Engineer: The target is a Streptomyces helix-turn-helix transcriptional regulator: MTSPSSSVQEARRALGKRLSEIRLEAGLTKRALANSLGWHESKCSRFESGTRPPSERDLRAWVLLAVHRARSRISSRRPGASRACTSSGAGWSAPA

The starting binder is a nanobody: EVQLVESGGGLVQAGGSLRLSCVASGINLANHLLAWYRQPPGNERDWVATILLTVTVYADSVKGRFTVSRDNAKNTLYLQMNSLEPEDTATYYCWDGARKIWGQGTLVTVSS

Folding the sequences together gives this model.
Amino acid sequence: MTSPSSSVQEARRALGKRLSEIRLEAGLTKRALANSLGWHESKCSRFESGTRPPSERDLRAWVLLAVHRARSRISSRRPGASRACTSSGAGWSAPA
Amino acid sequence: EVQLVESGGGLVQAGGSLRLSCVASGINLANHLLAWYRQPPGNERDWVATILLTVTVYADSVKGRFTVSRDNAKNTLYLQMNSLEPEDTATYYCWDGARKIWGQGTLVTVSS
């Protein structure tokens, strides 16, 4: 029987690795992602290392930013896209 | 050897429903960022929905009508499509962001 602490730490590390891969595939540094979400860089590092689990809100923000960034190469065809992600309260939106 | 295979596409009348499946072989989908995209005839591939763990996000055009889900025991990603409109006609693809692989696609045709 595995210890609960060991199993939880493995899950956190696995998620952190996936978050790092998602960010890198979107072409974002930790600093860029943190700036876009209004976070300190250390928050990104803790999530990616598995030191701290992200909340569901954090995960949604991460995923939406990555999806939005992947679509940015066609964003010139969508004038009037939602406000830029410089504001943590209203700076991102799901693609149309 | 590593594959995503979509199924469940077909012809359906407007207002109808369809459930797409994407079965993975040679890889485990757990903890992967998974997505559905669609390519309408003569158009570019458009994002539809993404799932990571319990978090789901949707394109505005499908919110409230489509639901993405995952069954880790069956190694399968699903897309439940309700209240279908002719504009939903497209080839639907699943995408595994961790492995950067696409399925072969399944055609959905919505007739008016």
């Amino acid at each position: 029987m595995t210890s609960p602490s060991s199993s939880v730490q493995e899950a956190r590390r696995a998620l952190g690795k996936r978050l790092s891969e998602i960010r890198l595939e979107a072409g974002l540094t930790k600093r860029a992602l943190a700036n876009s979400l209004g976070w300190h860089e250390s928050k990104c590092s803790r999530f990616e290392s598995g030191t701290r689990p992200p909340s569901e809100r954090d995960l949604r923000a991460w995923v939406l930013l990555a999806v939005h960034r992947a679509r940015s190469r066609i964003s010139s065809r969508r004038p009037g896209a939602s406000r830029a992600c410089t504001s943590s309260g209203a700076g991102w939106s799901a693609p149309a | 050897e590593v594959q995503l295979v979509e199924s469940g596409g077909g012809l359906v009348q407007a207002g109808g429903s369809l459930r797409l499946s994407c079965v993975a072989s040679g890889i485990n989908l757990a903890n992967h960022l998974l997505a559905w995209y669609r390519q309408p005839p003569g158009n570019e591939r458009d994002w539809v929905a993404t799932i990571l763990l319990t978090v789901t996000v949707y394109a505005d055009s499908v919110k409230g009508r489509f639901t993405v889900s995952r069954d880790n025991a069956k190694n399968t990603l699903y897309l439940q499509m309700n209240s279908l409109e002719p504009e939903d006609t497209a080839t639907y693809y699943c995408w595994d962001g961790a492995r950067k692989i696409w399925g072969q696609g399944t055609l959905v045709t919505v007739s008016s």

Where does it sit?

Analyst: On a helical face where target Leu15, Ile22, Leu59, Val63, Leu64 and Val67 form a hydrophobic patch, bordered by Arg18, Glu25, Glu56, Arg60 and Arg71. Numbering is sequential along each chain, not an antibody scheme. Every structure and outcome here is a computed prediction, with no laboratory measurement behind it.

Engineer: Each round changes the binder's best design so far, the incumbent. What about Val57Leu, Tyr58Arg and Lys100Ser?

Analyst: Val57 rests on target Leu64 and Lys100 on target Glu25, while Tyr58 has no consistent partner. The calculation disfavors the set. The variant cannot be placed reliably, so contacts offer no explanation.

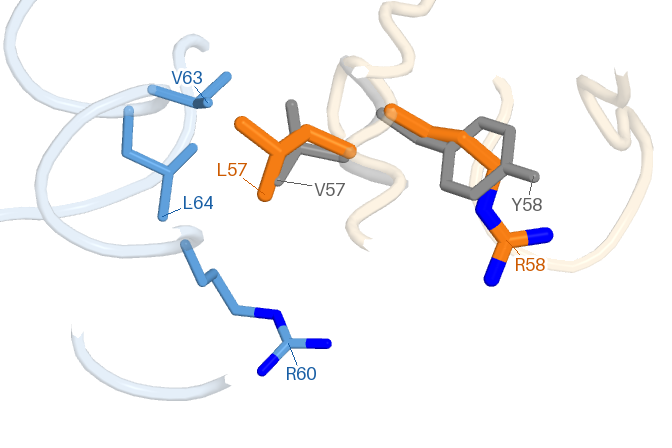
Val57Leu and Tyr58Arg overlaid on the earlier pose, with old side chains gray, new ones orange, and target Arg60, Val63 and Leu64 blue. Here and below, any dashes link polar atoms that lie close in one sampled model; the text follows the consensus of the predictions, so the two can differ.

Engineer: And Thr56Arg?

Analyst: Thr56, in CDR2, grazes target Arg60. Predicted affinity is about the same, so the incumbent stays. The pose shifts, but arginine also only grazes Arg60.

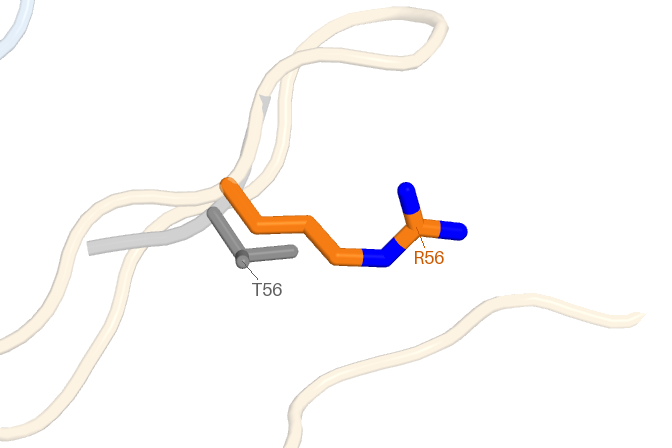
Thr56Arg, with no target residue near enough to draw.

Engineer: Thr50Val, Val57Ser and Gly97Ala?

Analyst: Thr50 lies against target Val63 and Val67, Val57 meets Leu64, and Gly97 brushes Glu25. The predicted effect is negative. No dependable pose emerges, leaving the cause open.

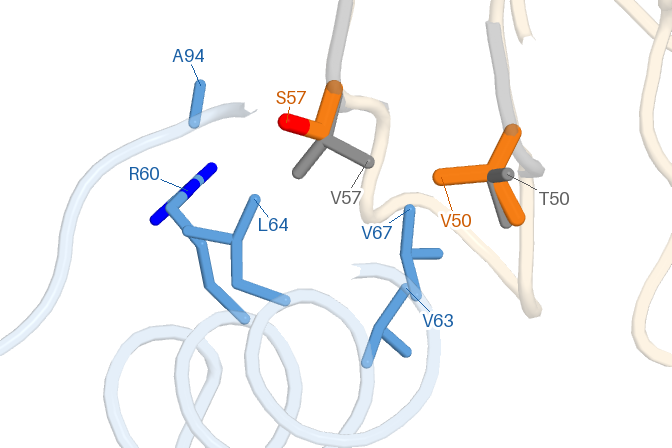
Val57Ser and Thr50Val overlaid on the earlier pose, near target Val63, Leu64 and Val67.

Engineer: What does Ala59Asp do?

Analyst: Binder Ala59 has no stable contact. The calculation is indifferent, and alanine stays. Aspartate forms a salt bridge with target Arg71 in a shifted pose, perhaps only repaying the cost of shedding water.

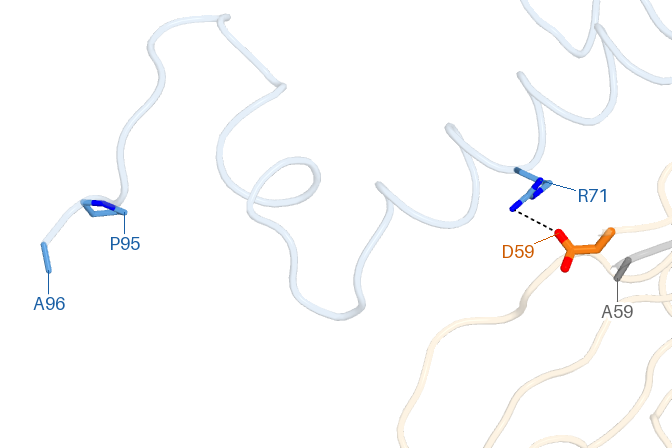
Ala59Asp with target Arg71, Pro95 and Ala96.

Engineer: And Gly97Gln?

Analyst: This CDR3 glycine only skims target Glu25. Predicted affinity is far higher, making this the incumbent. Glutamine packs against target Ile22 and the pose shifts: binder Asp46 and Lys100 form salt bridges with target Arg71 and Glu25, and binder Trp102 meets target Pro95. The longer side chain probably fills a gap and reseats the nanobody.

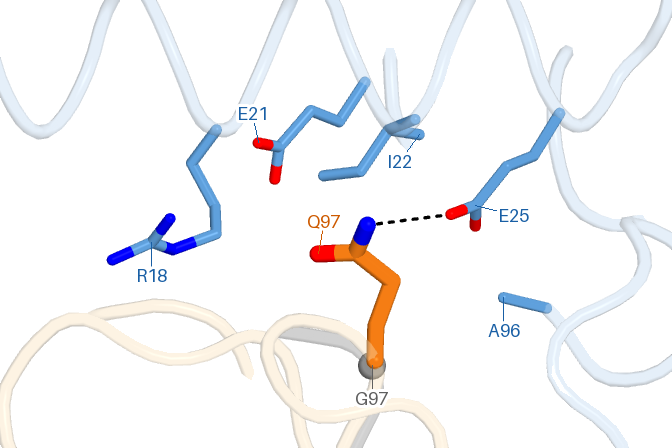
Gly97Gln near target Ile22 and Glu25, with the old binder overlaid on the new pose.

Engineer: How about Leu33Phe, Leu52Phe and Thr54Ser?

Analyst: Both leucines touch target Val63, Leu33 also touches Ile22, and Thr54 grazes Glu56. The calculation favors the set, and it carries forward. Phe33 keeps its partners, Phe52 spreads across target Leu15, Arg18, Ile22 and Val63, and Ser54 has no lasting contact. Binder Glu44 pairs with target Arg77, while binder Leu53 and Val55 lose some packing. Broader aromatic coverage plausibly helps, though no change is isolated.

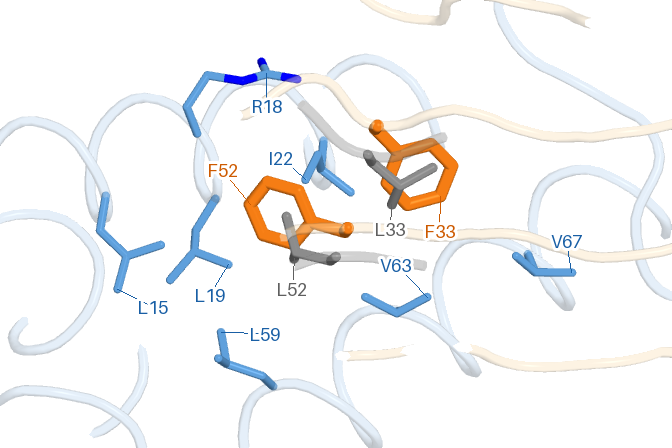
Leu52Phe and Leu33Phe with target Leu15, Arg18, Ile22 and Val63.

Engineer: His32Gly, Leu53His and Ala98Thr?

Analyst: His32 and Ala98 brush target Arg18, and Leu53 brushes Leu15 and Leu59. By the model, this variant is more likely to bind, and it becomes the incumbent. His53 settles against target Leu15, Thr98 hydrogen-bonds to Arg18, and Gly32 remains marginal. In the shifted pose, binder Phe33, Tyr37 and Val55 reach target Ala66, Ile74 and Glu56 respectively, though binder Gln97 loses packing with Glu25. Firmer contacts around the patch may explain the joint gain.

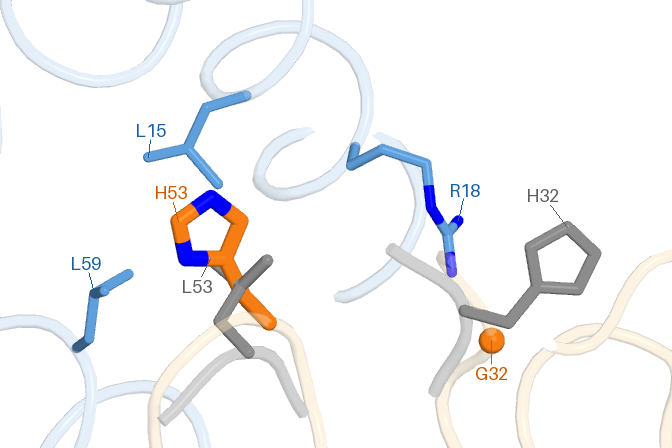
Leu53His and His32Gly with target Leu15, Arg18 and Leu59.

Engineer: What of Asn31Glu, Phe33Tyr and Ser54Thr?

Analyst: Asn31 has a backbone hydrogen bond to target Arg18. Phe33 covers target Ile22, Val63, Ala66 and Val67, and Ser54 grazes Glu56 and Leu59. The predicted effect is neutral, so nothing is kept. Glu31 and Thr54 behave like their predecessors, while Tyr33 retains only Ile22. Binder Trp47 gains target Leu64 and His68, possibly offsetting contacts lost by binder Tyr37, Gln97 and Thr98.

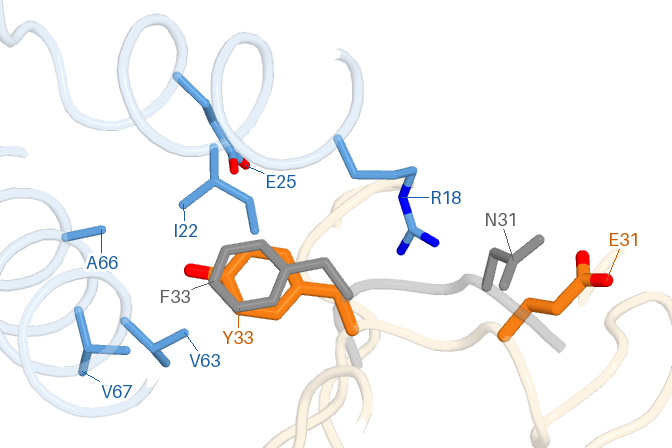
Phe33Tyr and Asn31Glu with target Arg18, Ile22, Val63 and Ala66.

Engineer: Phe33Trp, His53Thr and Val57Ile?

Analyst: Phe33 covers that same patch, His53 meets target Leu15, and Val57 meets Arg60 and Leu64. Predicted affinity is far lower. Trp33 trades target Val63 for Glu25, Thr53 scarcely reaches Leu15, and Ile57 trades Arg60 for Val63. Binder Gln97 loses its hydrogen bond to the target's Ala66 backbone. Extra bulk and a loosened edge could both contribute.

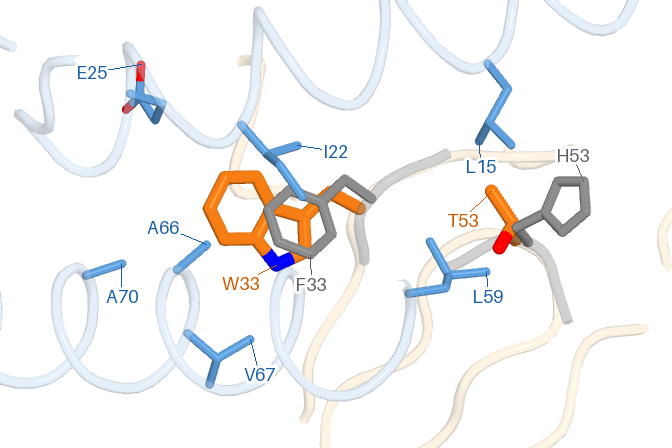
Phe33Trp and His53Thr with target Leu15, Ile22, Glu25 and Ala66.

Engineer: And His53Ile, Val57Leu and Gln97Tyr?

Analyst: His53 and Val57 sit as before, while Gln97 bonds to the target's Ala66 backbone and lies against Ala70. The model rates this less likely to bind. Leu57 adds target Val63 and Val67, but Ile53 only skims Leu15, and Tyr97 keeps Ala70 without the hydrogen bond. More hydrophobic contact apparently fails to cover those losses.

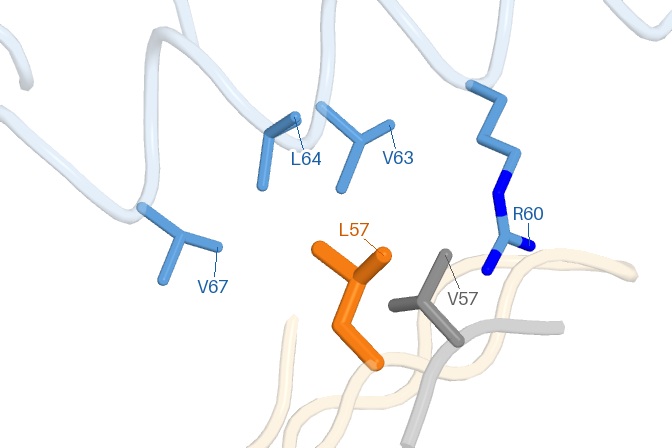
Val57Leu with target Arg60, Val63, Leu64 and Val67.

Engineer: What about Phe52Ser?

Analyst: Phe52 spans target Leu15, Arg18, Ile22 and Val63. The calculation strongly disfavors the change. The nanobody adopts a different pose, with serine against target Leu59. The ring likely anchors the binder on the patch, which a small polar side chain cannot cover.

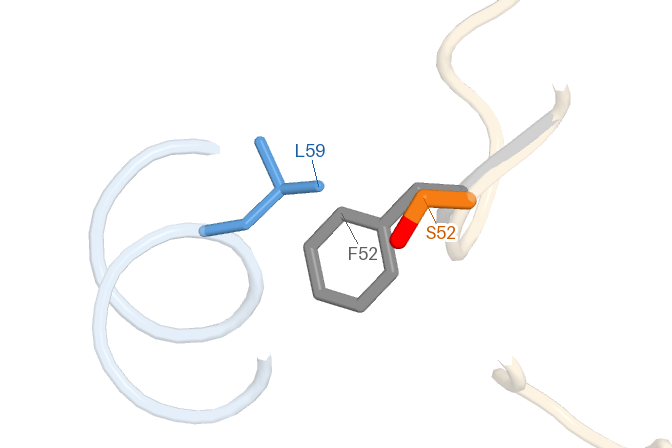
Phe52Ser near target Leu59, with the old binder overlaid on the new pose.

Engineer: Asn31Glu, Ala59His and Thr98Tyr?

Analyst: Asn31, through its backbone, and Thr98 both hydrogen-bond to target Arg18, while Ala59 has no regular partner. Predicted affinity is lower. Glu31 keeps the backbone bond, His59 grazes target Arg71, and Tyr98 gives up Arg18 to lie against Glu21. Binder Gln97 also loses its bond to Ala66. The missing hydrogen bonds are a plausible cause.

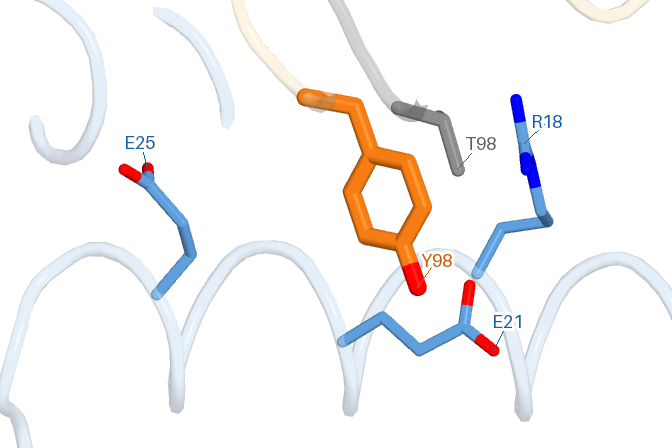
Thr98Tyr with target Arg18, Glu21 and Glu25.

Engineer: And Lys100Ser alone?

Analyst: Lys100 forms a salt bridge with target Glu25 and also sits near target Arg73. The predicted effect is positive, giving a new incumbent. Serine merely brushes target Arg83, but binder Trp95, Gln97 and Thr98 gain packing with target Ala70, Glu25 and Ile22 respectively. Removing repulsion from Arg73 may let CDR3 settle closer. This change belonged to the disfavored first round, so companions and background evidently matter.

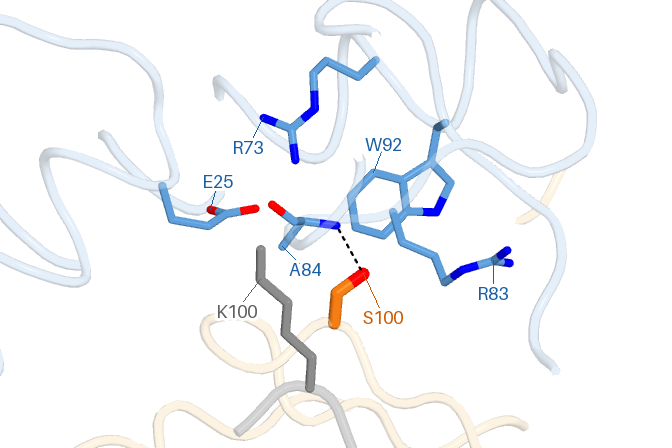
Lys100Ser with target Glu25, Arg73 and Arg83.

Engineer: What does Gln97Lys do?

Analyst: Gln97 now lies against target Glu25, hydrogen-bonding to it and to the Ala66 backbone. The variant is far less likely to bind, by the model. Lysine touches Glu25 but makes neither bond, and binder Asp46 and Thr98 lose their contacts with target Arg71 and Ile22. Hydrogen-bond geometry seems to matter more here than opposite charge.

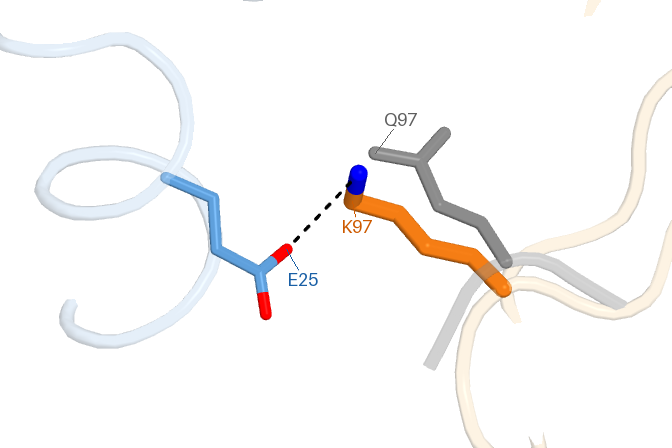
Gln97Lys near target Glu25, with the old binder overlaid on the new pose.

Engineer: Thr50Ala, Phe52Leu and Trp95Phe?

Analyst: Thr50 rests on target Val67, Phe52 on its usual patch, and Trp95 on Ala70 and Ile74. The predicted effect is strongly negative. Ala50 barely reaches the target, Leu52 loses Leu15 and Arg18, and Phe95 loses Ala70. Binder Ser100 gains a hydrogen bond to target Glu25, but Gln97 and Thr98 lose theirs to Glu25 and Arg18. Together, the smaller side chains probably underfill the interface.

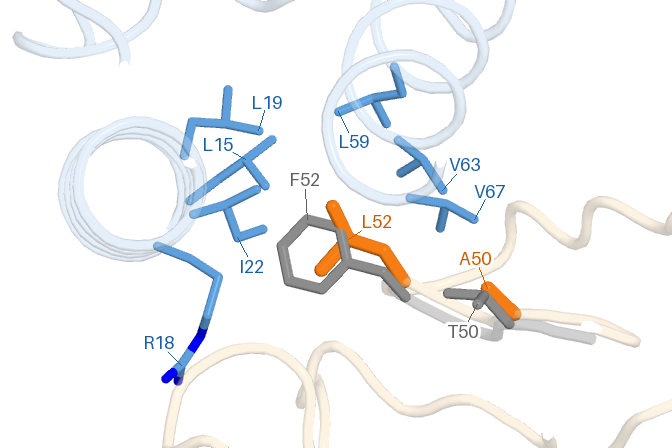
Phe52Leu and Thr50Ala with target Leu15, Arg18, Val63 and Val67.

Engineer: How about Gly32Glu, Phe33Tyr and Ser100Tyr?

Analyst: Gly32 skims target Arg18, Phe33 covers Ile22, Val63 and Ala66, and Ser100 skims Arg83. Predicted affinity is much lower. Glu32 finds no steady partner, Tyr33 meets target Ile22 and Val67, and Tyr100 packs against and hydrogen-bonds to Glu25. The pose shifts, and binder Asn31, Tyr37 and Asp46 lose their links to target Arg18, Ile74 and Arg71, which likely outweighs the local gain.

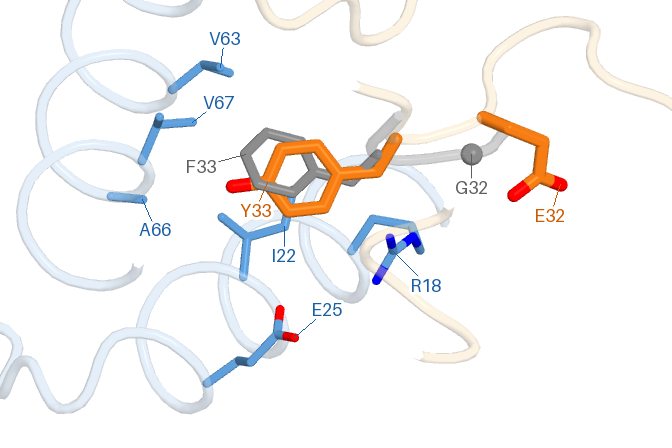
Phe33Tyr and Gly32Glu with target Arg18, Ile22, Val63 and Val67.

Engineer: Which design is best overall?

Analyst: The one carrying His32Gly, Leu33Phe, Leu52Phe, Leu53His, Thr54Ser, Gly97Gln, Ala98Thr and Lys100Ser. Its interface is confidently modelled, and its predicted affinity is far higher than at the start: EVQLVESGGGLVQAGGSLRLSCVASGINLANGFLAWYRQPPGNERDWVATIFHSVTVYADSVKGRFTVSRDNAKNTLYLQMNSLEPEDTATYYCWDQTRSIWGQGTLVTVSS

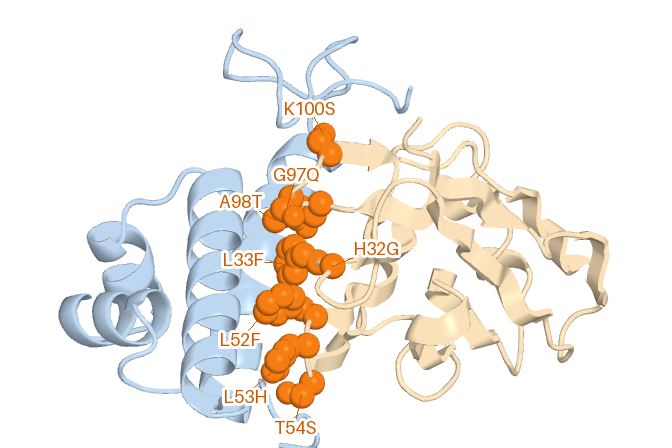
The final complex, with the target pale blue, the binder pale orange and side chains that differ from the start as orange spheres.

Engineer: So what does this target want from a binder?

Analyst: The predictions favor aromatic cover on the hydrophobic patch, with neutral hydrogen-bonding groups at its rim. Single changes give the clearest evidence: phenylalanine at binder position 52 over target Leu15, Ile22 and Val63, glutamine at 97 linking target Glu25 and Ala66, and serine rather than lysine at 100, away from a like-charge encounter with target Arg73.

Grouped changes lend weaker support to binder Phe33, His53 and Trp95 for packing, and Thr98 for bonding to target Arg18. Binder Thr50, Val55 and Val57 extend the packing, and framework Tyr37, Asp46 and Trp47 engage the target helix from Val67 to Ile74.

The predictions disfavor serine at 52 and lysine at 97, as well as combinations that shrink the central side chains or put tryptophan at 33 or tyrosine at 97, 98 or 100. An added salt bridge or hydrogen bond does not by itself raise predicted affinity, so weigh it against what happens across the rest of the interface.